User: The target is a Nudix hydrolase domain-containing protein from Candidatus Magasanikbacteria: MKTIIAAGPVIIENEKVLLNKEQKDYGITRWLFPGGKKENNETPEETCTREVKEEMGIDIEIIRPLNTIERDDGDIHWILYHFLARRIGEIKPGVDIVEWGWFDIYHLPSDCSPNVITIINEYKNML
The starting nanobody is: QVQLVESGGGLVQAGGSLRLSCAVSGRTSSIGSMGWFRQAPGKEREFVAGILWIGGGTYVADSAKGRFTISRDNAKNSVYLQMDSLKPEDTALYYCAANVKDLQYIPLKEKKYDYWGQGTQVTVSS

Computed backbone of the complex, before any changes:
């Protein structure tokens, strides 16, 4: 079983979370937190910071970790790291970002990835 | 197996509207996403719009953005393409297609779609 590690920031302003849709070789994604796969010997925090810079053109200040989600998908074991974070700078989406926006954490789009739903529900329960 | 039957094509004047329907039957629980493609004479088949089966998220190609809307009626197992502000360059044979391999993406390439309808002609006159 191969393990793939991914990480991304959860950025919430005025009760709205930053999400994006990306064009992959296979097609257009569901709504996701910004983020992506770990490269080389990065920590999850380093992956998170690098990926959001690549995807959204911003720097971040990581506030604290949120829950890690582990899932099996065929022969792949996924480990998804999430970090509550504050953005620094204005969003400038990367070329592969086909859509992005701020979404009400109480009325998320129905086509969010499952981890978005899980993490935002847990965030709301901590308020 | 999934069967797809398009309807609703026809002749319409520029600026007009049409609504295409795709009736979906068979093993619909296997569907990840549905798409509309079109093929004008002498051109390659191109993606127009797609919809995720679960969750209902959509994506519309740039050439149709703001004019075309894809939707689904869960009760009737039908997918619709509402086409407004039609232009002569929208003249094409329109196909609905189903992807059963991936539940997480709306594929943009025709080779990613497993089942196809026979097509319905849309002709937009000036």
């Amino acid at each position: 079983m191969k393990t793939i590690i991914a990480a991304g920031p959860v950025i919430i302003e005025n009760e709205k979370v930053l999400l994006n849709k990306e064009q992959k070789d296979y097609g257009i994604t569901r709504w996701l937190f910004p983020g992506g796969k770990k490269e080389n010997n990065e920590t999850p925090e380093e992956t998170c910071t690098r990926e959001v810079k690549e995807e959204m053109g911003i720097d971040i200040e990581i506030i604290r970790p949120l829950n890690t989600i582990e899932r099996d998908d065929g022969d792949i074991h996924w480990i998804l790291y999430h970090f509550l974070a504050r953005r620094i700078g204005e969003i400038k989406p990367g070329v592969d970002i086909v859509e992005w926006g701020w979404f009400d954490i109480y009325h998320l789009p129905s086509d969010c990835s499952p981890n978005v739903i899980t993490i935002i529900n847990e965030y709301k329960n901590m308020l | 197996q999934v069967q797809l039957v398009e309807s609703g094509g026809g002749l319409v004047q520029a600026g007009g509207s049409l609504r295409l329907s795709c009736a979906v039957s068979g093993r619909t629980s296997s569907i990840g996403s549905m798409g509309w493609f079109r093929q004008a004479p002498g051109k390659e088949r191109e993606f127009v719009a797609g919809i995720l089966w679960i969750g209902g998220g959509t994506y519309v190609a740039d050439s149709a953005k703001g004019r075309f809307t894809i939707s689904r009626d869960n009760a009737k197992n039908s997918v619709y393409l509402q086409m407004d502000s039609l232009k002569p360059e929208d003249t094409a044979l329109y196909y609905c297609a189903a992807n059963v391999k991936d539940l997480q993406y709306i594929p943009l390439k025709e080779k990613k779609y497993d089942y196809w309808g026979q097509g319905t002609q849309v002709t937009v006159s000036s």
How does it sit on the target?

Advisor: All structures and shifts in binding here are computed, not measured. Numbering is sequential along each chain.

The nanobody uses two loops. In CDR2, L52 rests against target R30, Y59 lies on target I28 and V98, and I54 and G55 make backbone hydrogen bonds to target R30 and S110, respectively. In CDR3, Q104 and the backbone of L103 hydrogen-bond to R30. Binder Y105 covers target K24 and Y26 through T29, I106 pairs its backbone with that of target I28, and L108 touches target Q23 and I28.

User: What does Y59D do in CDR2?

Advisor: Predicted affinity falls sharply. The tyrosine lies against target I28 and V98, whereas the mutant has no reliable placement. A short, charged aspartate probably makes a poor cover for these nonpolar side chains.

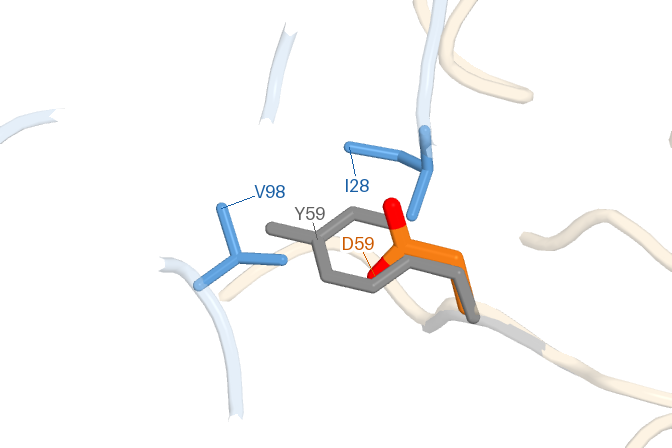
Y59D laid onto the earlier pose, with the old side chain gray, the new one orange, and target I28 and V98 blue. Only one of the repeated predictions is pictured each time, with dashes for its possible hydrogen bonds; the description keeps to bonds found in a majority of the models.

User: And Q104F, in CDR3?

Advisor: It comes out far behind the starting design in the prediction. Glutamine hydrogen-bonds to target R30, which a phenylalanine side chain cannot do in the same way. The mutant's pose is uncertain, so either the lost bond or the rigid ring could be responsible.

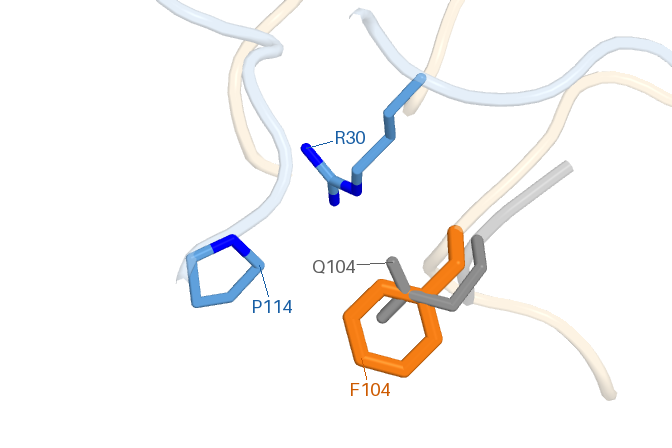
Q104F with target R30 and P114.

User: What about G55R in CDR2?

Advisor: The modelled interaction gets much weaker. Glycine makes a backbone hydrogen bond to target S110, and with arginine no dependable arrangement emerges. That close approach may leave little room for a long side chain, or need glycine's flexibility.

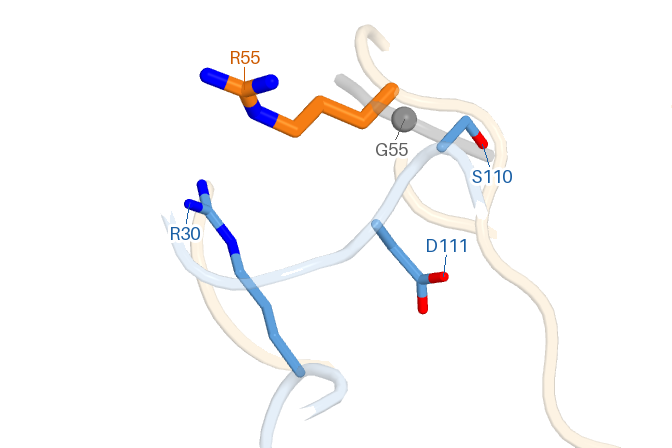
G55R with target R30, S110 and D111.

User: How does T58D/Q104W fare, with a change in each loop?

Advisor: This mutant is far inferior by the score. Binder T58 only grazes target K21 and D111, while Q104 bonds to R30; their replacements cannot be placed with confidence. Trouble with a ring at 104 would agree with Q104F, but the new charge at 58 may also matter.

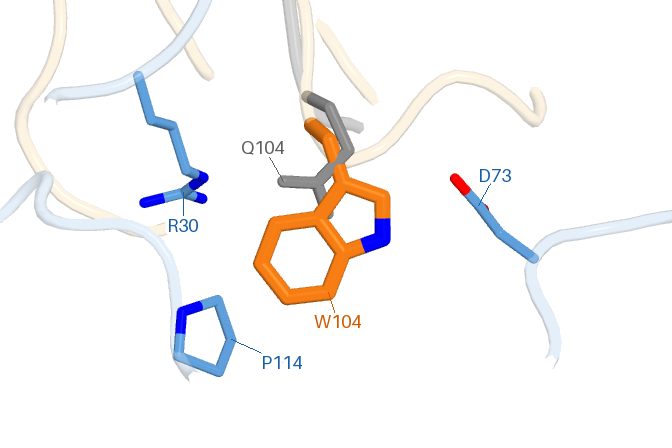
Q104W with target R30, D73 and P114.

User: And Y59W/I106P?

Advisor: Predicted affinity drops steeply, and the pose is unresolved. Proline lacks the amide hydrogen that binder I106 may need for backbone pairing with target I28. Tryptophan could also be too bulky where Y59 meets target I28 and V98. Their effects cannot be separated.

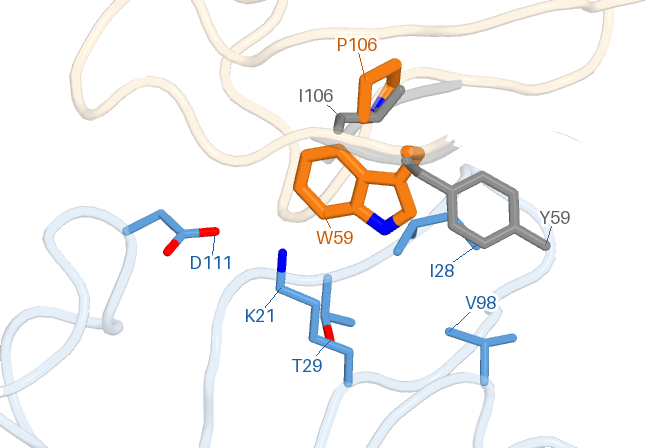
Y59W/I106P laid onto the earlier pose, with target K21, I28, T29, V98 and D111.

User: What happens with L52I in CDR2?

Advisor: The modelled interaction weakens greatly. Leucine leans on target R30, but its isomer yields no trustworthy complex. Since the two are similarly hydrophobic, shape is the likelier cause: isoleucine branches right beside the backbone.

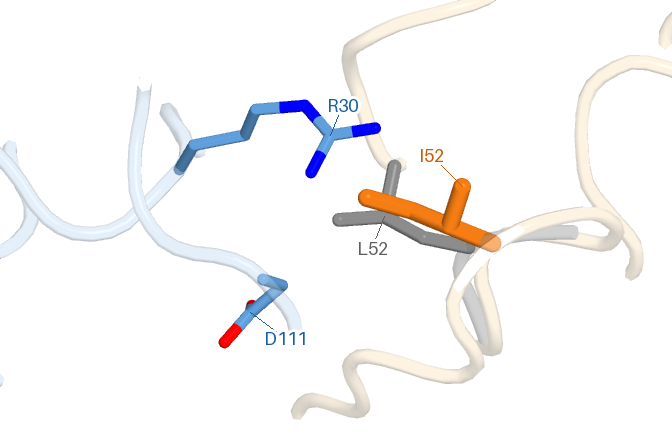
L52I with target R30 and D111.

User: And L108S in CDR3?

Advisor: It lands far behind in the prediction, so the starting design remains the running best. Leucine sits against target Q23 and I28, and the mutant has no settled position. Small, polar serine presumably cannot supply that nonpolar surface.

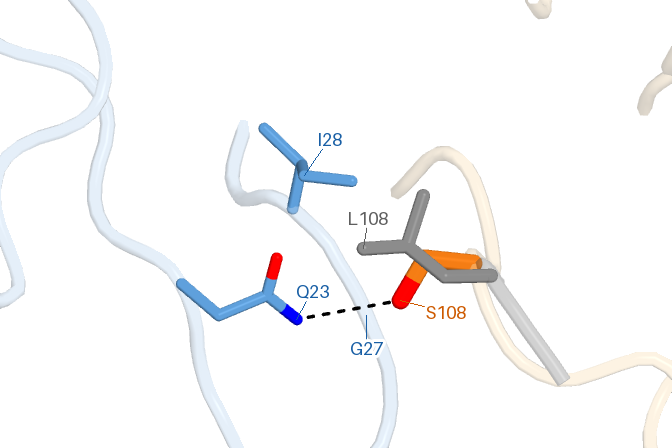
L108S with target Q23, G27 and I28.

User: What does Q104M/K112Y do, with both changes in CDR3?

Advisor: Predicted affinity rises, and this mutant becomes the running best. Methionine trades glutamine's hydrogen bond for packing against target R30, S113 and P114, perhaps because its flexible chain can follow that surface. Binder K112 has no consistent partner, whereas Y112 hydrogen-bonds to target D25 and lies against Y26. Both changes carry forward, though neither can be credited alone.

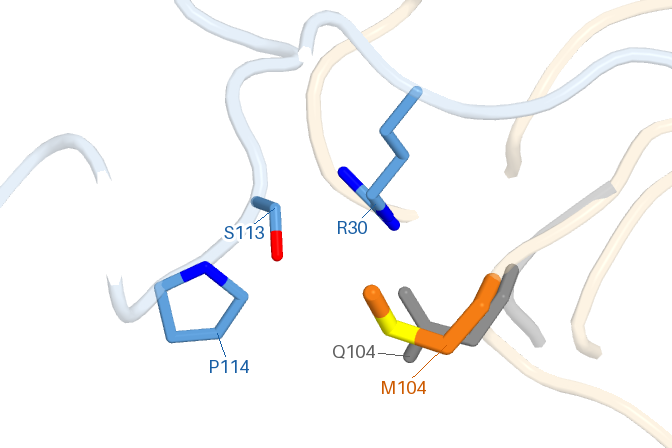
Q104M with target R30, S113 and P114.

User: On that background, what about T58A in CDR2?

Advisor: By the score, it is far inferior to the running best. Threonine merely brushes target K21, yet alanine leaves the pose uncertain. The contacts do not explain so large a loss.

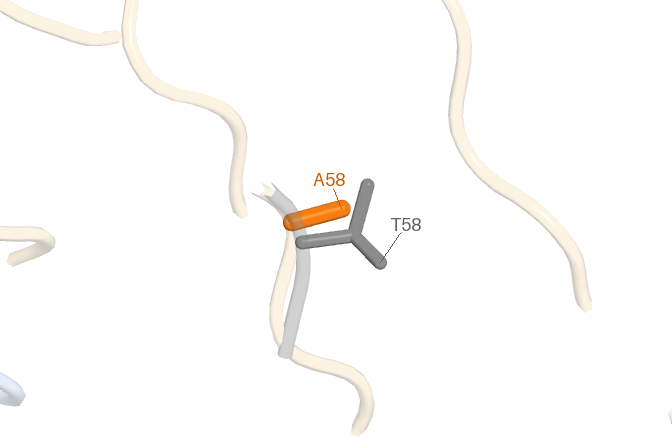
Close-up of T58A.

User: And L52V?

Advisor: Predicted affinity falls a long way. Leucine's contact with target R30 gives way to an unreliable placement. Valine is shorter and, like isoleucine, branches beside the backbone, so it may reach the arginine poorly.

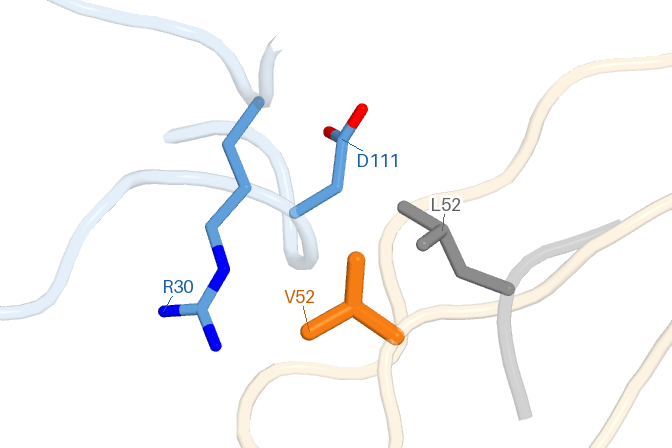
L52V with target R30 and D111.

User: And L52F?

Advisor: The modelled interaction gets much stronger. Phenylalanine keeps the contact with target R30 and adds T29. Its flat ring plausibly offers a broader surface to both, while avoiding the early branch of isoleucine and valine. L52F joins Q104M/K112Y in the running best.

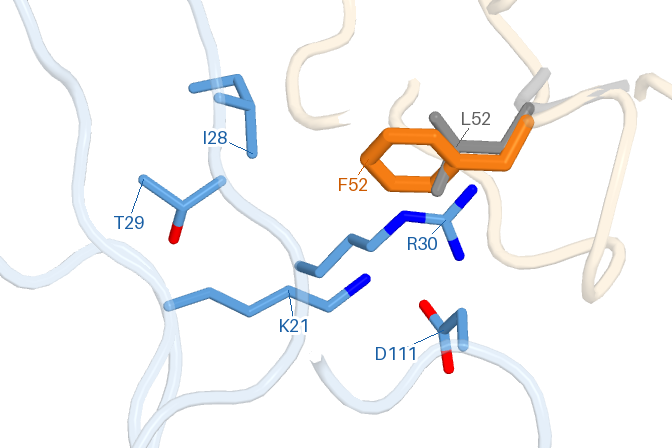
L52F with target K21, I28, T29, R30 and D111.

User: How does K101H/M104F do in CDR3?

Advisor: It comes out far behind the running best in the prediction. Binder K101 skims target Y26, while H101 has no lasting contact. F104 retains methionine's backbone pairing with target R30 and its contact with P114, but exchanges packing against R30 and S113 for R71 and D73. Binder L108 also gains a backbone bond with target Y26, which is not enough to compensate. The ring may fit less well than methionine, although K101H could share the blame.

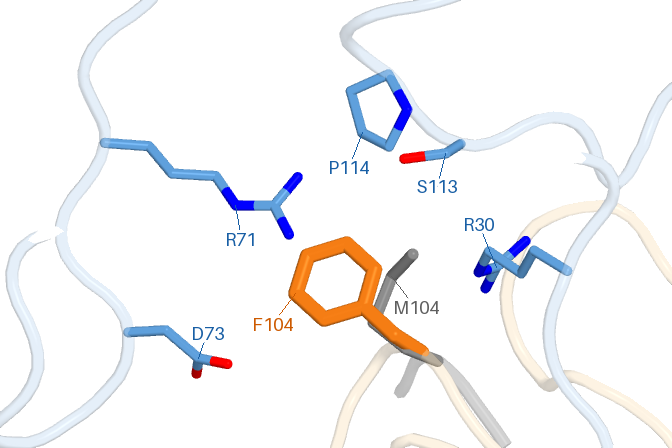
M104F with target R30, R71, D73, S113 and P114.

User: What about Y59M?

Advisor: There is a large fall in predicted affinity. In the running best, tyrosine rests on target I28; with methionine, no convincing pose appears. Hydrophobic character alone seems insufficient, which suggests that tyrosine's shape or hydroxyl matters.

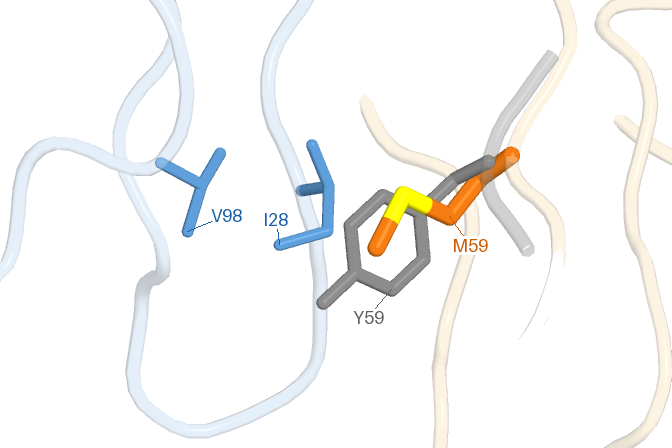
Y59M with target I28 and V98.

User: And L103D in CDR3?

Advisor: This mutant is superior by the score, and L103D enters the running best. Leucine and aspartate both make a backbone hydrogen bond to target R30, so the contacts do not account for the gain. A negative charge near the arginine might help, but no salt bridge is seen.

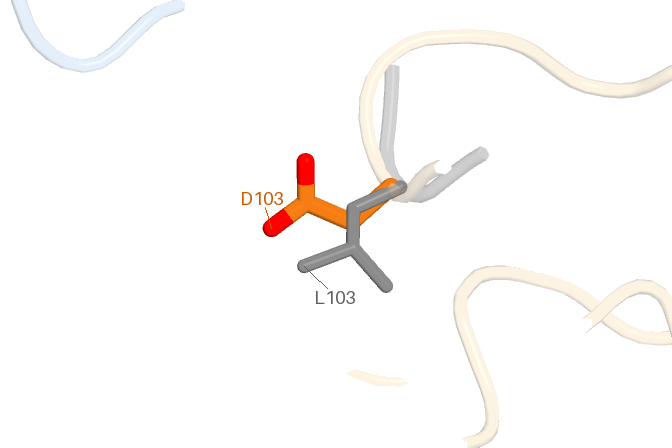
Close-up of L103D.

User: What does F52I do on that background?

Advisor: The modelled interaction becomes much weaker, so F52 stays. Phenylalanine lies against target T29 and R30, whereas isoleucine hardly reaches R30. This supports the inference that early branching suits the position poorly.

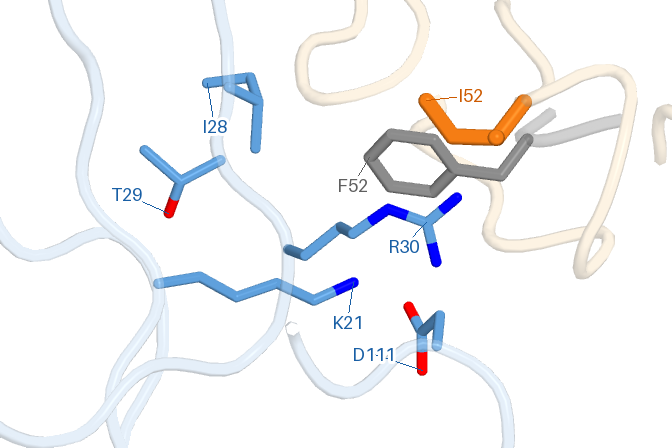
F52I with target K21, I28, T29, R30 and D111.

User: Which design is best overall?

Advisor: L52F/L103D/Q104M/K112Y comes out far ahead of the start in the prediction, with a confidently modelled interface.
Its sequence is: QVQLVESGGGLVQAGGSLRLSCAVSGRTSSIGSMGWFRQAPGKEREFVAGIFWIGGGTYVADSAKGRFTISRDNAKNSVYLQMDSLKPEDTALYYCAANVKDDMYIPLKEKYYDYWGQGTQVTVSS

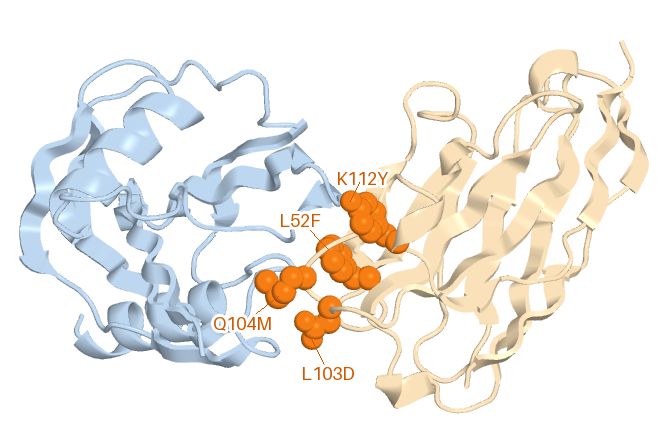
The whole final complex, with the target pale blue, the binder pale orange and the side chains that differ from the start as orange spheres.

User: What does this target want from a binder?

Advisor: The predictions favor a binder that covers the target from Q23 to R30, especially I28 and R30. Around R30, they favor phenylalanine at binder position 52 and aspartate at 103, alongside backbone hydrogen bonds from 54, 103 and 104. Flexible methionine at 104 and tyrosine at 112 are favored as a pair. In the final model, Y112 still rests on target Y26, though its bond to D25 no longer appears.

Around target I28, the favored arrangement keeps binder Y59, nonpolar L108 and the backbone pairing of I106. Binder Y105 lies over target K24, Y26 and T29 and hydrogen-bonds to Y26, but no mutant tests it. Binder G55, bonded to target S110, and T58 also look worth preserving.

The predictions disfavor isoleucine or valine at 52, arginine at 55, alanine at 58, aspartate or methionine at 59, phenylalanine at 104 and serine at 108. Tryptophan at 59 or 104, aspartate at 58, histidine at 101 and proline at 106 are also suspect, though each appears only alongside another change.